# Designing a minibinder for a TetR family regulator

How do you grip a surface that is already comfortable in water? That is the problem at this site on our target, a bacterial transcriptional regulator of the TetR family. Its helices display arginines, glutamates and aspartates, with a few hydrophobic side chains among them. Covering a charge means stripping away some of its water, and a binder has to repay that cost.

Here is the target: MRLRGQKTTYHHGDLRRGLMEAAMTLIDIRGRHALTMREAARRAGVSEAAPYRHFANLDELLGAVAIEGYEILIDDLEAVGSAKAVRETYLAFARDFPGRYELMFGRLGDRKSATKRKRLAAEVAELTERAGGLAALHGEASLALAGLTP

And here is our starting minibinder, 91 residues long: MEEEKRFIVDVLESLDENGNPVYDTLIIGYYKKKKSKRGRDIYQFIRLLLIKNPEKIEKVLEFLDKFDFAKLSLEEFKEIIKEAKNKYVKQ

Predicted complex (target, then binder):
């Protein structure tokens, strides 16, 4: 396996999953602006044409990444029982996965995922009510990611 | 029974002042599949190594190049990365 510029992930038979994992890893380090379909393919170790069998365009890939981000966050929030633990869990997610966090709560043009993303965001809002609510936690997380909190 | 191997060895490059690629970040880890409380498949990233020093990145990549990752178990992958970390990253 040659590593410089040509390999990033190793998968058995699931290109869609491999593309999503390559995308999530890249955006958490460099932000969504670093991601193109070409970069996702290169990092997944496939031809430039291969991603289009699963995603019509970059926005569809980003929509799928956002949905998985919400599902992970919801699972984490459901595993804890106190307002303090909910708050700590939410903030840890944003700290640990900053690029996908910003994607989840930013503007995203993928109409195909829009209804599901809205529903999942509402679930996060419900799960965070006892910890001050989604708007408050989002503001706190955003300030922290910007280096603006003590 | 299919074995789901989700190893990540991701090399991110930037450009130097002459526009030539240079190593910026090496991230190594794997995605672990688990079931959520609601029965959903969730894939969690487990980071094994993060390096931003270009010279250390080059040495780790050269070390890893001698392995065929498609043939490795997860435990073998973890041990190889631990060895790379001990040899080329720890001071």
């Amino acid at each position: 396996m040659r590593l410089r510029g040509q390999k990033t992930t190793y998968h058995h038979g699931d290109l869609r999953r491999g593309l999503m994992e390559a995308a999530m890893t890249l955006i958490d380090i460099r932000g969504r602006h670093a991601l193109t379909m070409r970069e996702a393919a290169r990092r997944a170790g496939v031809s430039e044409a291969a991603p289009y069998r699963h995603f019509a365009n970059l926005d569809e890939l980003l929509g799928a990444v956002a949905i998985e981000g919400y599902e992970i966050l919801i699972d984490d929030l459901e595993a804890v029982g106190s307002a303090k633990a909910v708050r700590e869990t939410y903030l840890a997610f944003a700290r640990d996965f900053p690029g996908r966090y910003e994607l989840m709560f930013g503007r995203l043009g993928d109409r195909k995922s829009a209804t599901k993303r809205k529903r999942l965001a509402a679930e996060v809002a419900e799960l965070t009510e006892r910890a001050g609510g989604l708007a408050a936690l989002h503001g706190e997380a955003s300030l922290a990611l910007a280096g603006l909190t003590p | 029974m299919e074995e789901e191997k989700r190893f990540i060895v991701d090399v991110l490059e930037s450009l130097d002042e002459n526009g030539n690629p240079v190593y910026d970040t090496l991230i190594i880890g794997y995605y672990k599949k688990k079931k959520s409380k609601r029965g959903r498949d969730i894939y969690q990233f487990i980071r094994l190594l993060l390096i931003k020093n270009p010279e250390k990145i080059e040495k780790v990549l050269e070390f890893l190049d001698k392995f065929d990752f498609a043939k490795l178990s997860l435990e073998e992958f973890k041990e190889i990365i631990k060895e790379a970390k001990n040899k080329y990253v720890k001071q």

Every structure and outcome we discuss is computed, with no measured affinity behind it.

At the start, the binder lays three strands against the target. Binder R6, D10, D24 and K34 form salt bridges with target E21, R43, R30 and D75, respectively. Binder L12 and I27 rest against target I29, and binder I42 meets target I72. A script picks the changes, and each new design is built on the best design so far.

## 1. F67I and F69I

Our first note concerns F67I with F69I: the pair leaves predicted affinity about as it is. Both positions sit in a binder loop. F69 lies against target M1 and Y10, while F67 only grazes M1, and neither isoleucine keeps a lasting contact. Elsewhere, binder Y31 loses its hydrogen bond to target T25.

Aromatic rings offer broad surfaces for packing, but these apparently add little at the target's N-terminal end. We keep the starting design.

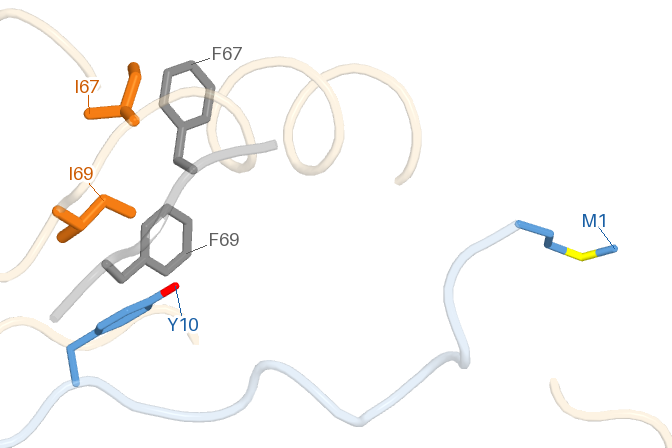
Binder changes F69I and F67I near target M1 and Y10, with old side chains in gray, new ones in orange and target residues in blue. Dashes in these pictures mark polar contacts in a single prediction; a bond that most other predictions lack is treated as absent in the text.

## 2. P21N and F67D

Were the binder to take on P21N and F67D, we would expect essentially no change in binding. Binder P21, in the second strand, rests on target R4, which the asparagine only brushes. In the loop, aspartate gives up the faint contact with target M1.

Position 67 has now accepted both a branched hydrocarbon and an acid, which suggests that little depends on its ring. Neither change is carried forward.

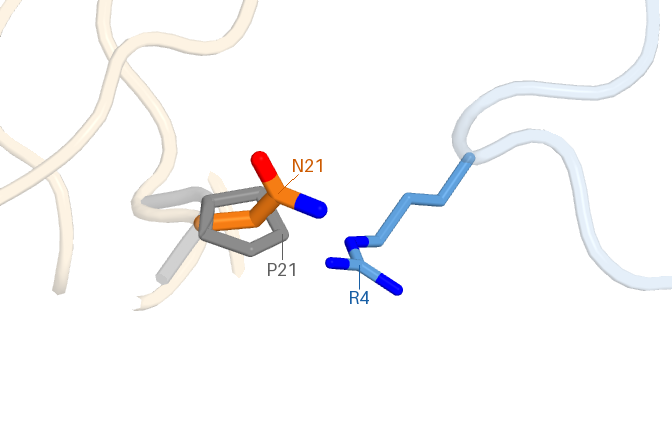
Binder change P21N beside target R4.

## 3. R47M

When R47M is introduced, the modelled complex is about as tight as before. This position is in the binder's third strand, and neither arginine nor methionine makes a persistent contact with the target. Removing a charge that has no partner across the interface plausibly costs little. We stay with the starting design.

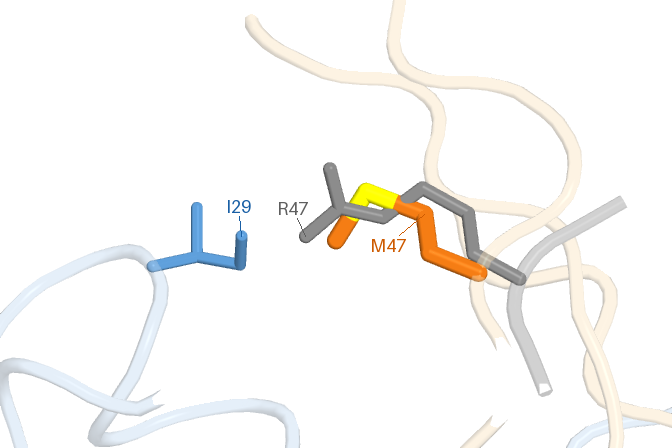
Binder change R47M, shown with target I29.

## 4. Y31K

Predicted binding, given Y31K, stays roughly level. From the second strand, the tyrosine lies against target E21 and M24 and hydrogen-bonds to target T25. The lysine simply leans on that threonine, and the binder settles into a different pose.

Because the whole arrangement moves, we should be careful about reading this as a local swap. The tyrosine seems replaceable, but lysine offers no advantage, so Y31 stays.

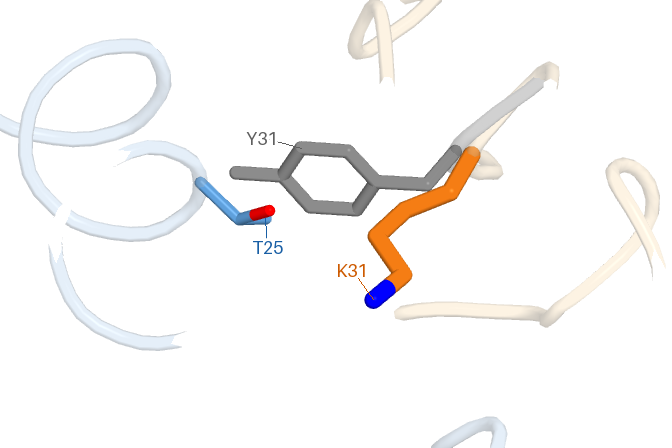
Binder change Y31K near target T25, with the old binder laid onto the new pose.

## 5. V11P

Carrying V11P, the binder is predicted to bind more strongly than the best design so far. Valine, in the first strand, makes only glancing contact with target L3 and R43. Proline does the same and also skims target Q6.

Those contacts don't explain the gain. Proline restricts the backbone, so it might help position its binder neighbours D10 and L12, but that is conjecture. We carry V11P forward.

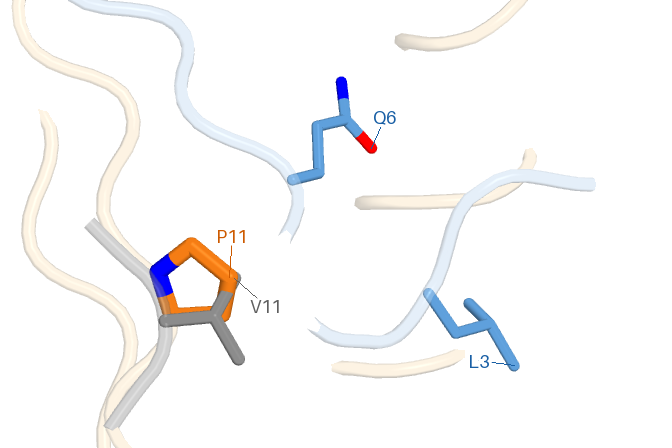
Binder change V11P with target L3 and Q6.

## 6. R6Y and D24Y

Here's the takeaway for R6Y with D24Y: predicted binding deteriorates. Before the change, R6 in the first strand lies along target H11 and R17 and forms a salt bridge with target E21. D24, in the second strand, pairs with target R30. Afterwards the binder cannot be placed reliably, so we have no new contacts to read.

Tyrosine can hydrogen-bond, but it supplies neither charge. Lost ion pairs are a reasonable explanation, though we cannot divide the blame. We drop both changes.

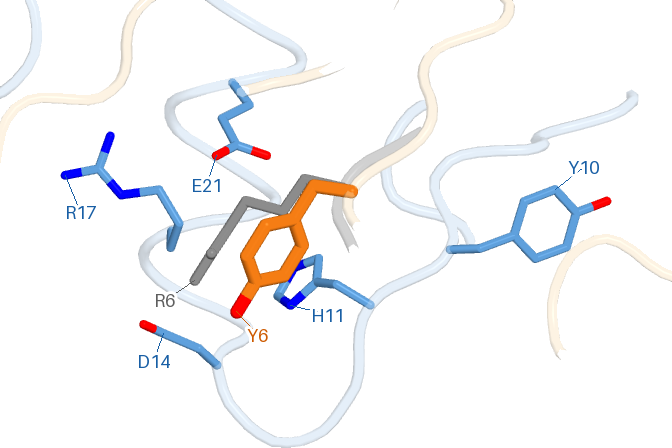
Binder change R6Y, laid onto the earlier design's pose, among target Y10, H11, D14, R17 and E21.

## 7. L12A and Y43L

A note on L12A with Y43L: together they weaken computed affinity. Binder L12 reaches from the first strand to target I29 and R30, and Y43 in the third strand lies against target R17. Where this variant would sit is uncertain.

Alanine removes most of leucine's hydrophobic surface, and leucine lacks the flat ring that suits an arginine neighbour. Either loss could matter, and we keep the original residues.

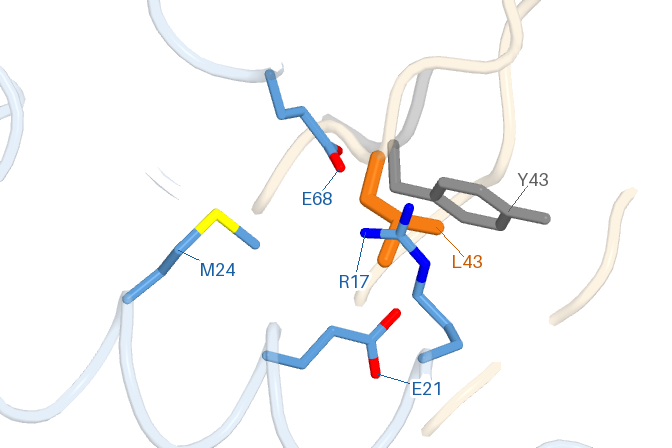
Binder change Y43L, superimposed on the earlier design's pose, with target R17, E21, M24 and E68.

## 8. I27Q and K37R

Were the binder to adopt I27Q and K37R, the predicted result would be better binding. In the second strand, glutamine preserves isoleucine's contact with target I29 and adds a hydrogen bond to target T25. In the loop, arginine stays against target E78, but lysine's hydrogen bond to that residue's backbone gives way to one from the binder's backbone to target D75. Binder L12 also gains contact with target T25.

Glutamine may suit this spot because its methylenes can meet the isoleucine while its amide reaches the threonine. Still, neither change is tested alone, and both go forward.

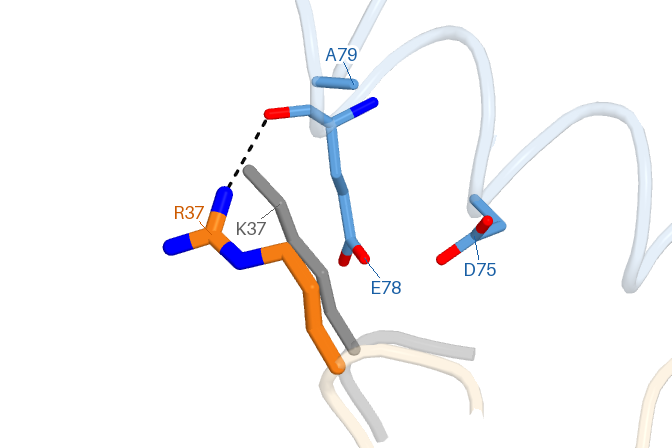
Binder change K37R near target D75, E78 and A79.

## 9. K34E and F45R

When K34E and F45R are introduced, the complex is predicted to be far weaker. Binder K34, in the second strand, forms a salt bridge with target D75, while F45 in the third strand just reaches target F97. No dependable arrangement emerges for the variant.

In the old pose, glutamate would put an acid opposite an acid. Arginine, meanwhile, replaces a hydrophobic ring that may support the binder's own fold. Both are plausible causes, and we discard the pair.

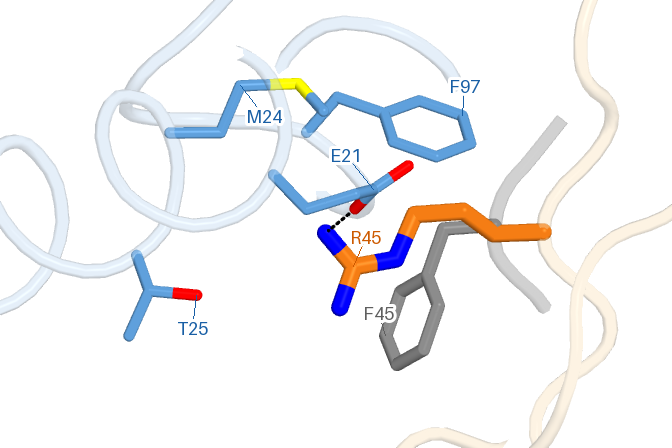
Binder change F45R with target E21, M24, T25 and F97.

## 10. L12F

Given L12F, modelled binding to the target drops. The first-strand leucine nestles among target T25, I29, R30 and R43. Phenylalanine keeps those neighbours and adds target L26, but binder Q27 loses both its hydrogen bond to target T25 and its contact with target I29.

So a larger side chain can touch more of the target and still do worse, perhaps by crowding its surroundings. Taken with the alanine design, this suggests that leucine is about the size that fits. L12 stays.

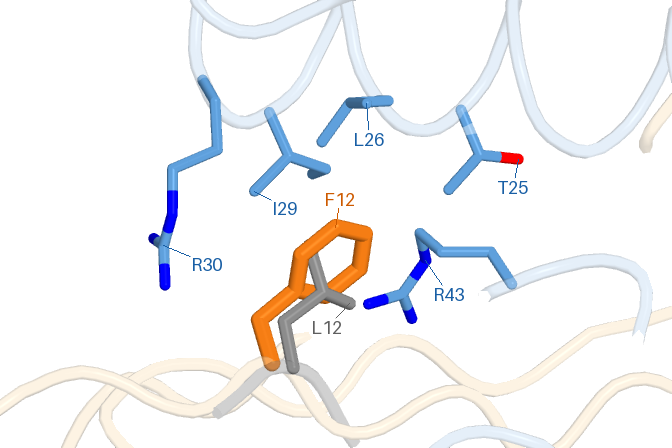
Binder change L12F among target T25, L26, I29, R30 and R43.

## 11. L61D and F67W

Carrying L61D and F67W, the binder is expected to be much weaker than the best design so far. L61, in the binder's first helix, contacts target R4, whereas the aspartate contacts target L3. Loop position 67 has no stable target partner before or after, and binder Y23 loses its contact with target R4.

These shifts seem small for so large a loss. A charge replacing leucine may disturb the helix's packing, though we cannot clear the bulky tryptophan. Neither is kept.

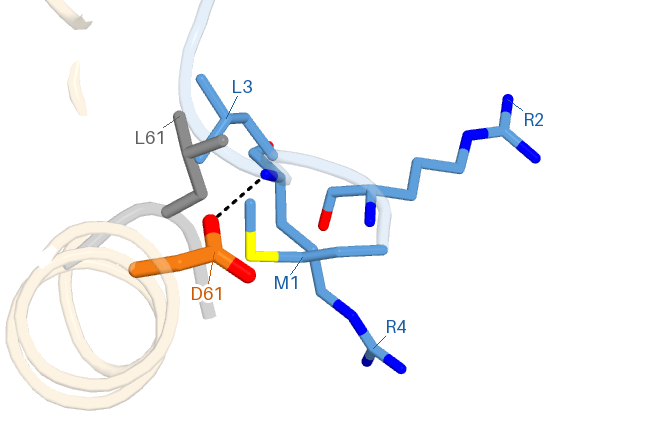
Binder change L61D beside target M1, R2, L3 and R4.

## 12. D10E and D24N

The takeaway for D10E with D24N is that computed binding deteriorates. In the first strand, the longer glutamate retains the salt bridge to target R43 and also touches target T25. In the second, asparagine loses the bridge to target R30 and finds no replacement. Binder Y23 again parts from target R4.

Asparagine has nearly the shape of aspartate without its charge, so the missing ion pair is a natural suspect. The extra length at position 10 could also contribute. We keep both aspartates.

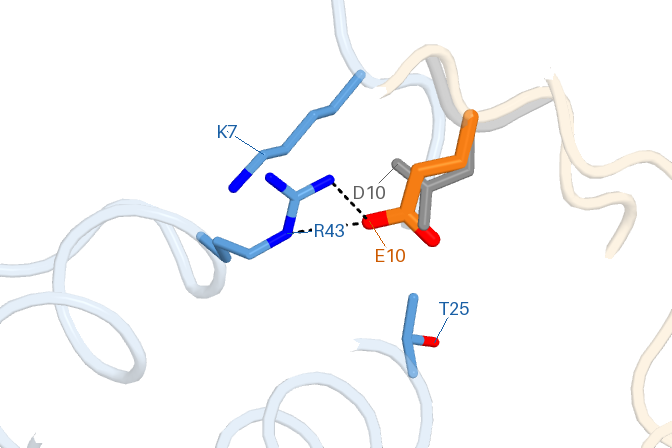
Binder change D10E with target K7, T25 and R43.

## 13. L50K

Note what L50K does: it sharply weakens predicted affinity. The third-strand leucine hardly reaches target I29, while lysine lies against it. Binder I8, D10 and Y31 gain contacts with target T9, T8 and M24, respectively. However, binder L12 loses target T25 and R43, and binder Q27 loses its hydrogen bond to target T25.

An isoleucine offers nothing to stabilize lysine's charge. That mismatch, along with the disturbance around binder L12, probably outweighs the new contacts. We retain L50.

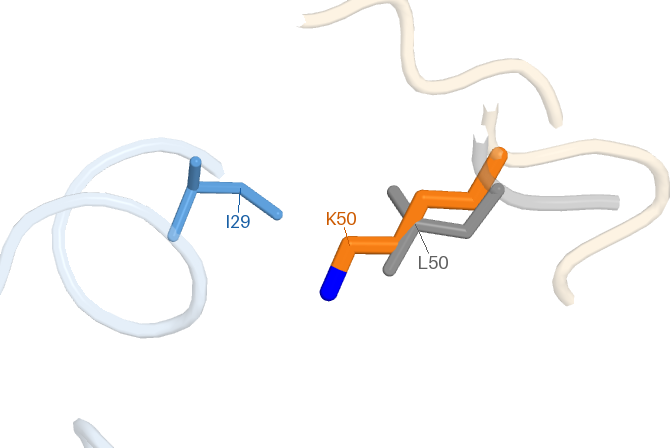
Binder change L50K next to target I29.

## 14. Q44K and A70S

Were we to make Q44K and A70S, the computed result would be an improvement in binding. Glutamine in the third strand hydrogen-bonds to target D76. Lysine forms salt bridges with both target D75 and D76, and lies along target I72 and D75. Loop position 70 has no lasting target contact with either residue.

Here lysine has acids for its tip and a hydrophobic neighbour for its chain. That makes Q44K the likelier contributor, although it is not isolated. Binder Q27 loses its hydrogen bond to target T25, so that bond appears dispensable. Both changes go forward.

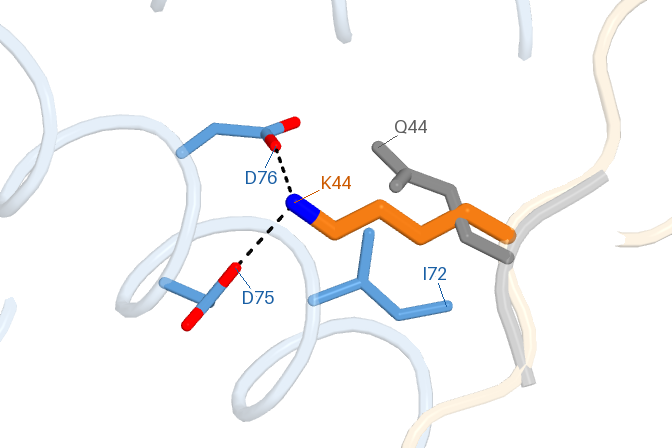
Binder change Q44K with target I72, D75 and D76.

## 15. Y43H and D65Q

When Y43H and D65Q come in, the predicted strength of the complex is much the same. Histidine keeps the third strand's contact with target R17, adds a hydrogen bond to it, and bonds through its backbone to target E68. In the first helix, glutamine reaches target M1 and L3, where aspartate had no regular partner.

Elsewhere, the backbones of binder V9 and R37 gain hydrogen bonds to target Q6 and D75, respectively, and binder S36 meets D75. But binder R37 loses its bond to the backbone of target E78, and binder K44 no longer packs against D75. Gains and losses may cancel, and we adopt neither change.

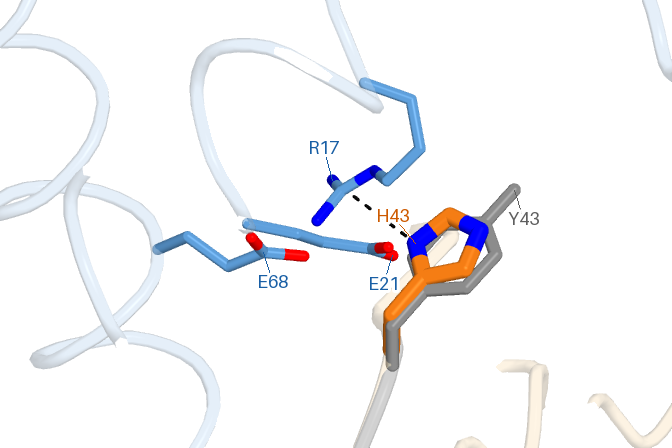
Binder change Y43H near target R17, E21 and E68.

## 16. D24P

Expected binding, given D24P, drops. The second-strand aspartate pairs with target R30, while proline makes no sustained contact with the target.

Proline may also distort the strand. Yet tyrosine, asparagine and proline all remove this charge, and all appear in designs with weaker predicted binding, which points to the salt bridge. D24 stays.

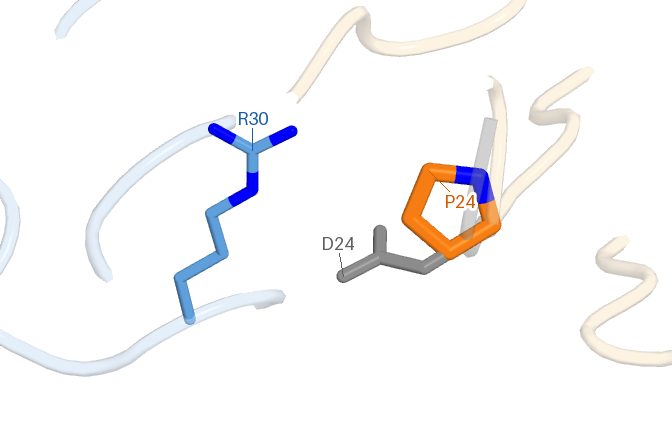
Binder change D24P opposite target R30.

## What this target wants

The best design overall is design 14, carrying V11P, I27Q, K37R, Q44K and A70S. Its predicted binding is far better than the starting design's, and its interface is modelled with confidence.

Here is its sequence: MEEEKRFIVDPLESLDENGNPVYDTLQIGYYKKKKSRRGRDIYKFIRLLLIKNPEKIEKVLEFLDKFDFSKLSLEEFKEIIKEAKNKYVKQ

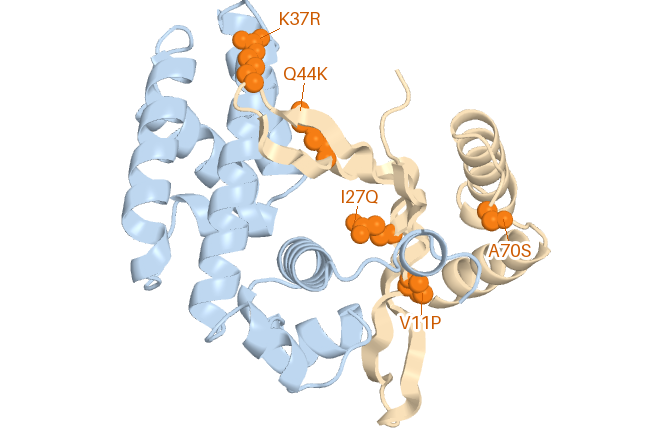
The whole final complex, with the target in pale blue, the binder in pale orange and side chains that differ from the start as orange spheres.

The predictions favor charges matched patch by patch. Acids at binder positions 10 and 24 meet target R43 and R30, with the clearer evidence at 24. Binder R6 pairs with target E21, K34 with target D75, and K44 with target D75 and D76, while binder R37 lies against target E78. Binder R38 and R40 pair with target E123 and E71, though both are untested and sit near like charges, target R119 and K116.

They also favor well-fitted packing around target I29: leucine at binder positions 12 and 50, and an uncharged side chain such as glutamine at 27. Binder I42 covers target I72, a tyrosine or histidine ring at 43 suits target R17, and proline is preferred to valine at 11.

What should we avoid? The predictions argue against removing paired charges, facing target D75 with an acid, enlarging or probably shrinking binder L12, and putting charge in place of hydrophobic residues at binder position 50 and possibly 45 and 61.